Minibinder variants against a MarR family regulator

The binder covers a mostly helical surface of its target, a DNA-binding MarR family transcriptional regulator from Actinomycetes. On this surface, exposed leucines and aromatic rings lie among acidic and basic side chains.

Target sequence: MSDTPDQEAVARVWSAMYDLVLRQEDRRKEVAETLGVSFFRVKALRRLLAGPKTMRELTADLSTDKPYTTLMVDDLEQRGYVTRSVSPDDRRSKIVTLTPAGTAAAEAAERILARPPRSMLALDPGDLATLDRIMTSLRTPS

The starting design is a 91-residue minibinder with two helices: SDDEQDVSPGSPRARYSPRENRERDETRRRIEENYRRRYAELQRRRDELQAVFRSPREGLSEEERRARERLLAEKQREFAEALAAYFKVAD

Computed backbone of the complex, before any changes:
């Protein structure tokens, strides 16, 4: 019984972890301003880091519709971030691929979004080491 | 908003009719509004859950303690639902 975690404390810690992640809204605005495109277009570039996608796959990944995906890809192509090519497996399908500039833009977005909260950077070394150990334990399957 | 006023030759807006550009802008606005709504709801549910955490745990009758436990479970569920809805549009 004394070894059972306090359920309310577990819930409180879990909620705090989500709150820290959710406070990244300013990071999304920073990305859009840095790249000069809306965050939705940034989302598209980031999805393409995993590799080329068909127009259909990209539309589904972004939870939008084909006309909007087409207009967005047109804009990204004009800016030099993506290219379109015919799919070898389906000649009616277009494959969207990052250019080197598009890859660099997506990677810049990833760096901004991945910056840790300032409060984490302020942890003293002993606390950070303890947190690291705890997080590693939580991620390891029992 | 900036996209609505960009009618320079060669721009993406110039490729499409004014009607097509309005449809594109409406879809963008709908997506952005859904994102804002889900984020605001998530913040509300977080605040409600945190209010339960701040409420007294000591000095409660057995009935009051059980009621608090039920409220906590309810607010945790609502927060989890709001979080899932938010990730559906944000990710």
């Amino acid at each position: 019984m004394s070894d059972t975690p306090d359920q309310e404390a577990v819930a409180r810690v879990w909620s705090a972890m989500y709150d820290l992640v959710l406070r990244q809204e300013d990071r999304r605005k920073e990305v859009a301003e840095t790249l000069g495109v809306s965050f939705f277009r940034v989302k598209a570039l980031r999805r393409l880091l995993a590799g080329p996608k068909t127009m259909r796959e990209l539309t589904a990944d972004l939870s939008t519709d084909k006309p909007y995906t087409t207009l967005m890809v047109d804009d990204l192509e004009q800016r030099g971030y993506v290219t379109r090519s015919v799919s070898p497996d389906d000649r009616r399908s277009k494959i969207v691929t990052l250019t080197p500039a598009g890859t660099a833009a997506a990677e810049a977005a990833e760096r901004i979004l991945a910056r840790p909260p300032r409060s984490m950077l302020a942890l003293d070394p002993g606390d950070l080491a303890t947190l690291d150990r705890i997080m590693t334990s939580l991620r390891t399957p029992s | 908003s900036d996209d609505e006023q960009d009618v320079s030759p060669g721009s993406p807006r110039a490729r499409y009719s004014p009607r097509e550009n309005r449809e594109r802008d409406e879809t963008r606005r709908r997506i952005e509004e859904n994102y804002r709504r889900r984020y605001a709801e998530l913040q509300r549910r977080r605040d409600e859950l945190q209010a339960v955490f701040r409420s007294p745990r000591e000095g409660l009758s057995e009935e009051e303690r059980r009621a608090r436990e039920r409220l906590l479970a309810e607010k945790q569920r609502e927060f989890a639902e709001a979080l899932a809805a938010y990730f559906k549009v944000a990710d």

Every structure and effect reported here comes from a computed prediction of the interface, not from measurement. Each variant is made from the best design so far, the incumbent, and compared with it. Substitutions always refer to the binder. The first incumbent is the starting design, which cannot be placed reliably on the target.

Following Y16F, predicted binding to the target is reduced. This loop residue keeps its ring and loses its hydroxyl, but neither design docks clearly enough to show a lost contact.

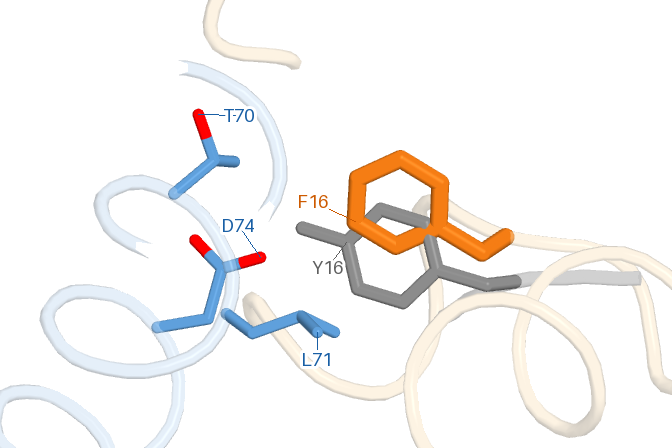
Y16F, with the old side chain in gray, the new one in orange, and target T70, L71 and D74 in blue. These views use one predicted model apiece and draw its polar contacts as dashes; the discussion ignores those that don't recur across predictions.

The V89R variant, set against the incumbent, is a weaker predicted binder. A long cation replaces a small branched side chain in helix 2, and the binding mode stays uncertain.

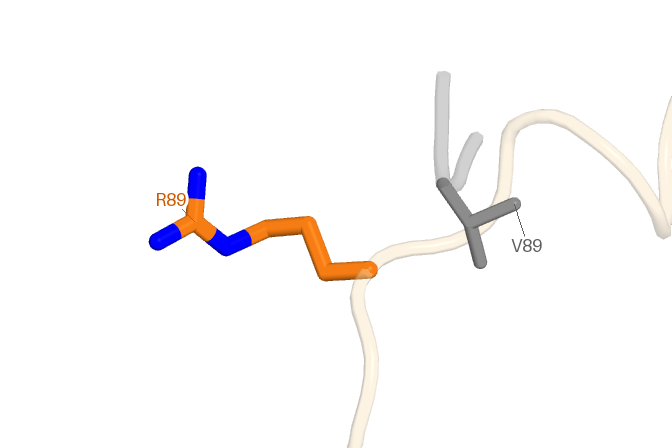
V89R, with the old binder laid onto the new pose and no target residue close enough to draw.

According to the prediction, V89D binds worse than the incumbent. Neither charge improves on valine here, though there are no dependable contacts to say why.

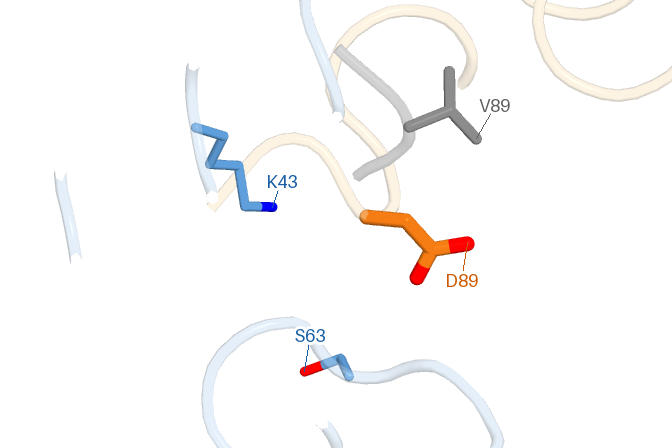
V89D with target K43 and S63.

Where R68E is made, predicted affinity slips. Reversing this charge in helix 2 leaves the binder without a settled position.

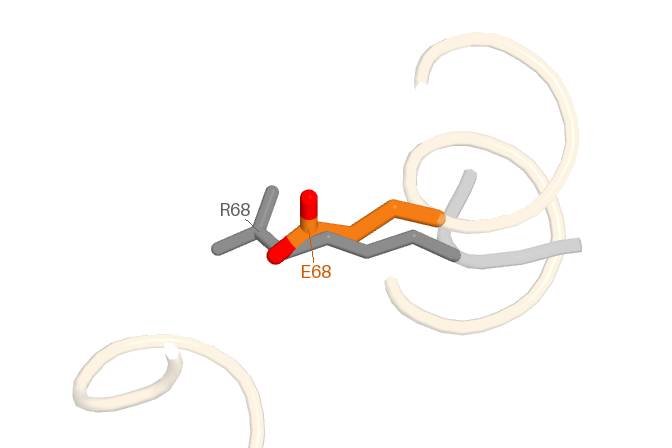
R68E, with the old binder overlaid on the new pose and no target residue in drawing range.

Following R57H, modelled binding is reduced. A shorter, mostly neutral ring replaces arginine in the loop between the helices, but the complex is too uncertain to explain the drop.

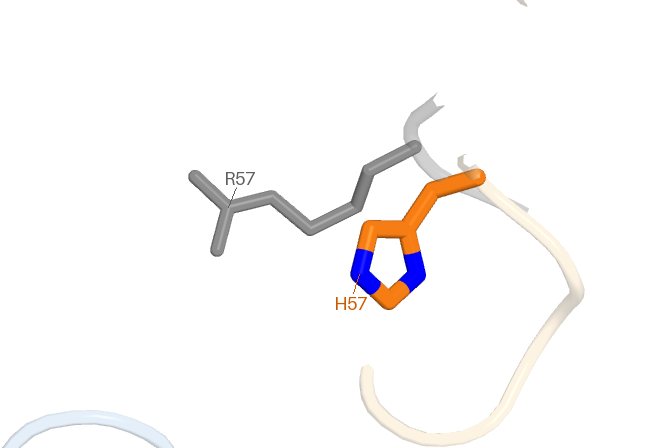
R57H, with the old binder laid onto the new pose and no target residue nearby.

The G10Q variant is predicted to be equivalent to the incumbent. Giving this loop glycine a polar side chain produces no defined interface, and the substitution is not kept.

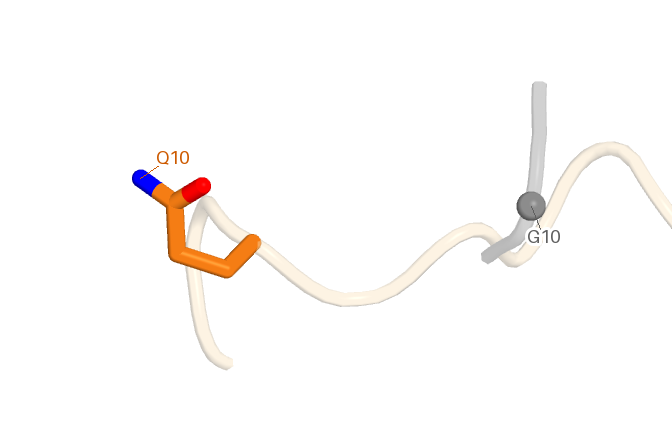
G10Q, with the old binder superposed on the new pose and no target residue near enough to show.

According to the prediction, E20L binds worse than the incumbent. It trades an acid in helix 1 for a hydrophobic side chain, with no identifiable partner for either.

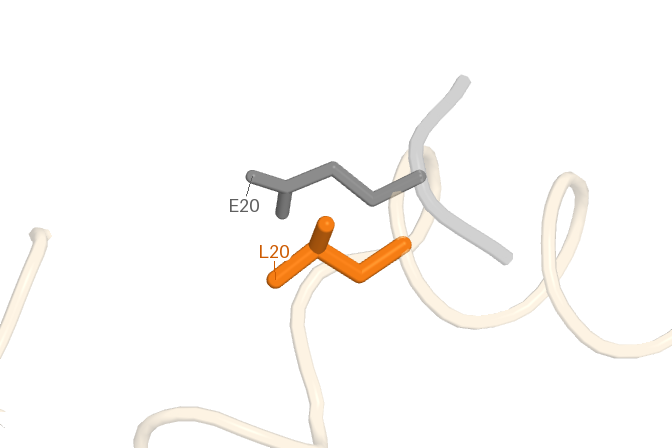
E20L, with the old binder overlaid on the new pose and no target residue nearby.

With F53Y, expected affinity slips. The added hydroxyl makes this helix 1 ring more polar, but its surroundings on the target remain unresolved.

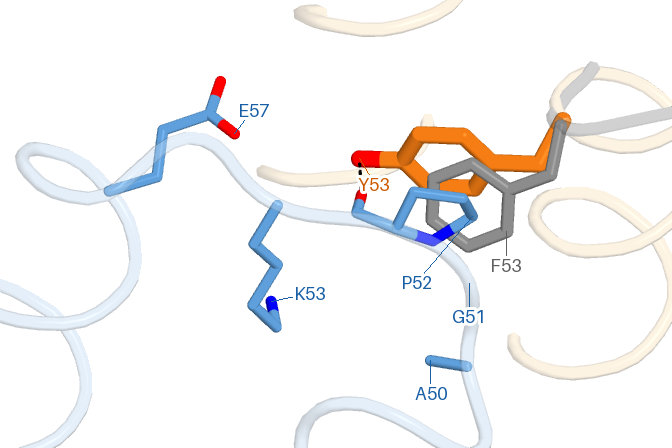
F53Y with target A50, G51, P52, K53 and E57, the old binder laid onto the new pose.

Following R57Y, predicted binding is reduced. Tyrosine, like histidine, removes a positive charge from the loop, so that charge may matter, although neither variant offers trustworthy contacts.

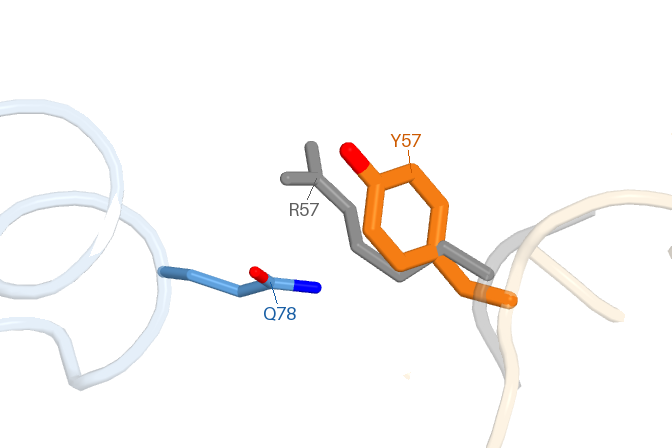
R57Y with target Q78, the old binder laid onto the new pose.

The R68G variant is a weaker modelled binder than the incumbent, and its placement is also unclear. Glycine can loosen a helix, but since glutamate fares worse too, losing arginine may be the shared cause.

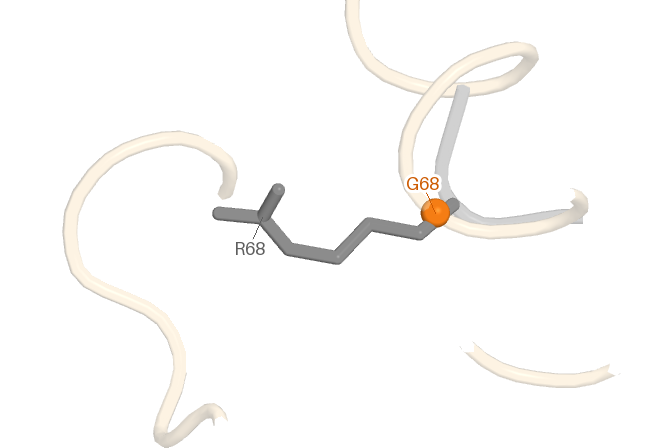
R68G, with the old binder superposed on the new pose and no target residue in range.

According to the prediction, R30D binds about as well as the incumbent. This charge reversal in helix 1 does not settle the binder on the target and is not carried forward.

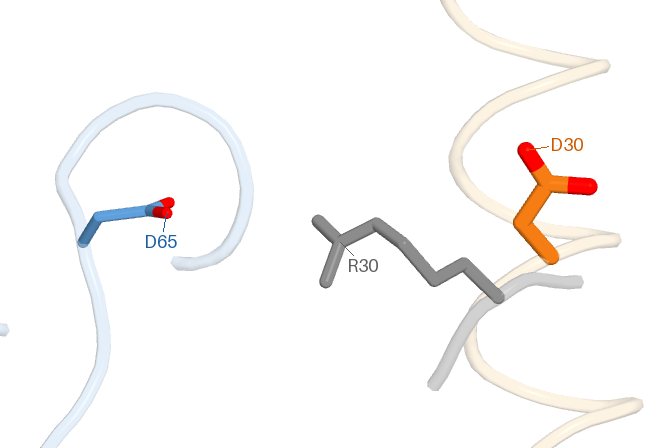
R30D with target D65.

Where E20G is made, computed affinity falls. Glutamate thus outranks both leucine and glycine at this helix 1 position, for reasons the uncertain complexes do not reveal.

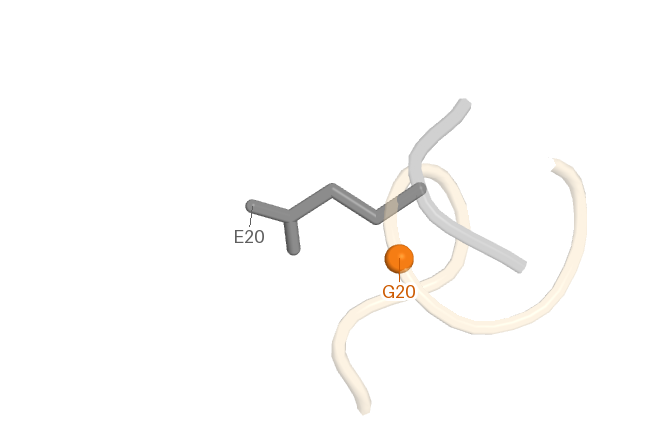
E20G, with the old binder laid onto the new pose and no target residue close by.

Following L42W, predicted binding is essentially unaltered. The bulkier side chain in helix 1 brings no reliable docking, and the starting design remains the incumbent.

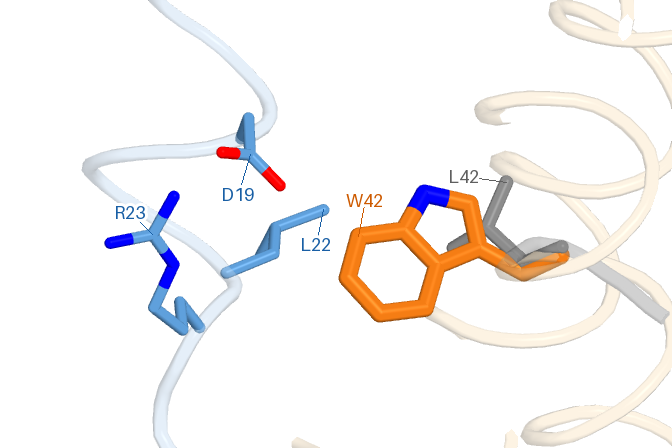
L42W with target D19, L22 and R23.

The R24F variant, set against the incumbent, is a far stronger predicted binder. The binder now takes a well-defined position, with F24 in helix 1 resting against target P67, Y68 and L71. These offer a largely nonpolar patch, which probably suits a phenyl ring much better than a flexible, charged arginine that is costly to bury. R24F becomes the incumbent.

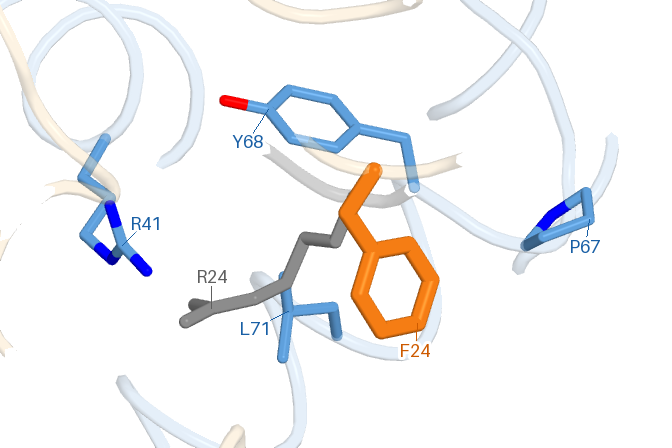
R24F with target R41, P67, Y68 and L71.

According to the prediction, Y16N binds far worse than the incumbent. The binder's loop tyrosine lies against target L71 and hydrogen bonds to target D74, and with asparagine the defined binding mode disappears. Asparagine can form hydrogen bonds, but it probably lacks both the reach to the acid and the surface to cover the leucine. Y16 stays.

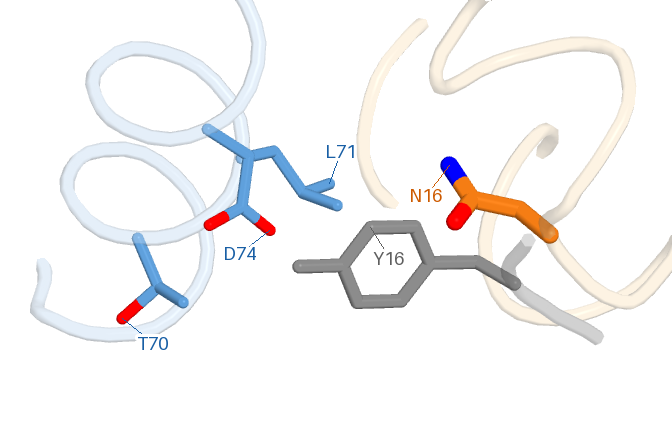
Y16N with target T70, L71 and D74.

Where T27Q is made, predicted affinity drops sharply. Binder T27, about a helical turn from F24, hydrogen bonds to target D65 and touches target Y68, whereas the glutamine variant can no longer be placed with confidence. Threonine holds a hydroxyl and a methyl close to the backbone, and the longer glutamine probably cannot serve both partners in that space. T27 stays.

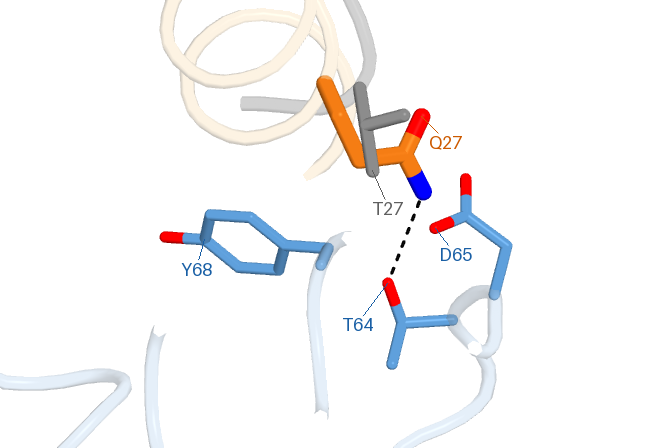
T27Q with target T64, D65 and Y68.

Following L42A, modelled binding is enhanced. Alanine in helix 1 still touches target L22, as leucine does, and new contacts appear elsewhere. Binder R46 meets target L22, binder Y86 hydrogen bonds to target E25, and binder F87 lies against target V21. The smaller side chain may let neighbouring parts of the binder settle onto the target. Tryptophan carries no evident penalty here, but that comparison is made without a defined interface, where size may matter little. L42A joins R24F in the incumbent.

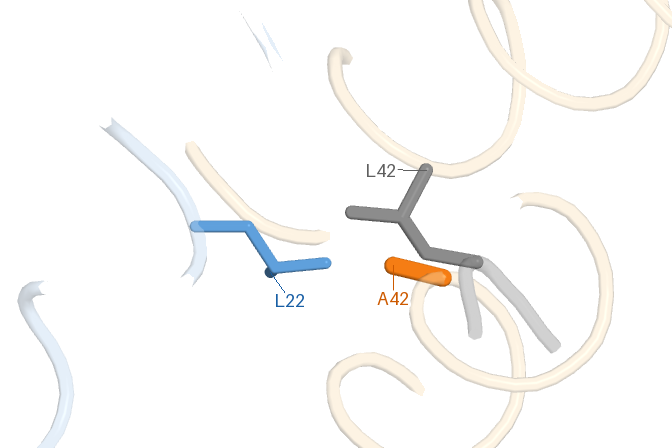
L42A with target L22.

The Y16T variant, set against the incumbent, is a far weaker predicted binder. Tyrosine's contacts with target L71 and D74 vanish, and threonine finds no lasting partner. The binder shifts, so that its P12 leaves target D74 and D75 and its R13 leaves target L71. A new contact between binder F87 and target Y18 does not compensate. With phenylalanine, asparagine and threonine all ranking below tyrosine, the loop seems to need both the ring and the hydroxyl at its tip. The incumbent is unchanged.

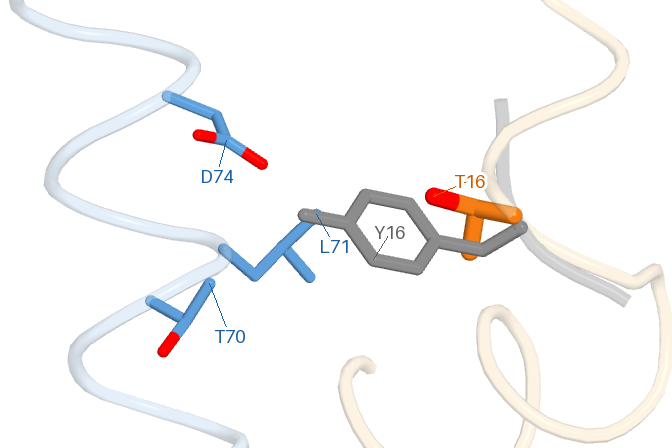
Y16T with target T70, L71 and D74.

According to the prediction, R46L binds better than the incumbent. Binder R46, in helix 1, touches target D19 and L22 and forms a salt bridge with D19, but it also sits close to the positive charge of target R23. Leucine instead lies against target S15 and D19. Relief from repulsion, along with compact packing, may outweigh the lost salt bridge. Elsewhere, binder Y39 gains a hydrogen bond to the backbone of target L22 and binder F87 meets target Y18, while binder A42 leaves target L22 and binder Y86 loses its bond to target E25. The substitution is kept.

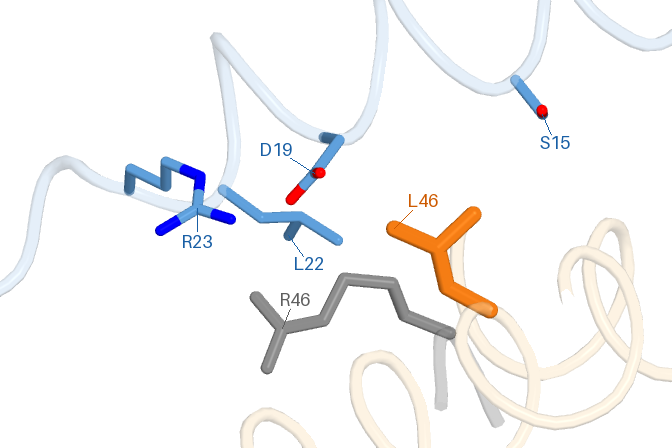
R46L with target S15, D19, L22 and R23.

The best design overall is R24F/L42A/R46L, which has a confidently modelled interface and is predicted to bind far better than the start: SDDEQDVSPGSPRARYSPRENREFDETRRRIEENYRRRYAEAQRRLDELQAVFRSPREGLSEEERRARERLLAEKQREFAEALAAYFKVAD

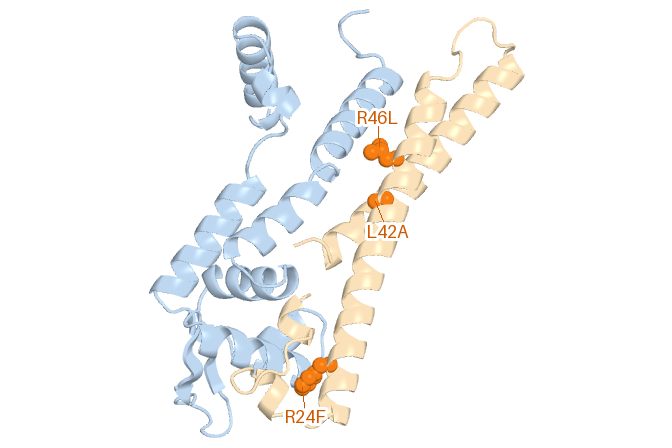
The whole final complex, with the target in pale blue, the binder in pale orange and the side chains of R24F/L42A/R46L as orange spheres.

The predictions favor, above all, a binder that covers the target patch of P67, Y68 and L71 and makes hydrogen bonds to the acids beside it. That means a nonpolar ring, phenylalanine, at binder position 24, a tyrosine at 16 spanning target L71 and D74, and a compact threonine at 27 between target D65 and Y68. Along the target helix bearing S15, D19 and L22, they favor a small side chain at binder position 42 and an uncharged, hydrophobic one at 46. Binder Y39, F79, L83, Y86 and F87 add packing around target Y18 and L22, though no variant tests them.

Other contacts in the final model extend the interface. Binder F53 lies against target E8, A11 and R12, binder R57 forms salt bridges with target D6 and E8, binder R68 pairs with target E8, and the backbone of binder V89 hydrogen bonds to target K43. The predictions favor keeping these residues, and binder E20, but the evidence is weaker because their variants all come from poorly defined complexes. They disfavor a charge at binder position 89 and arginine at 46 beside target R23. Most strongly, they disfavor arginine at binder position 24, the longer glutamine at 27, and a short polar side chain in place of the tyrosine at 16.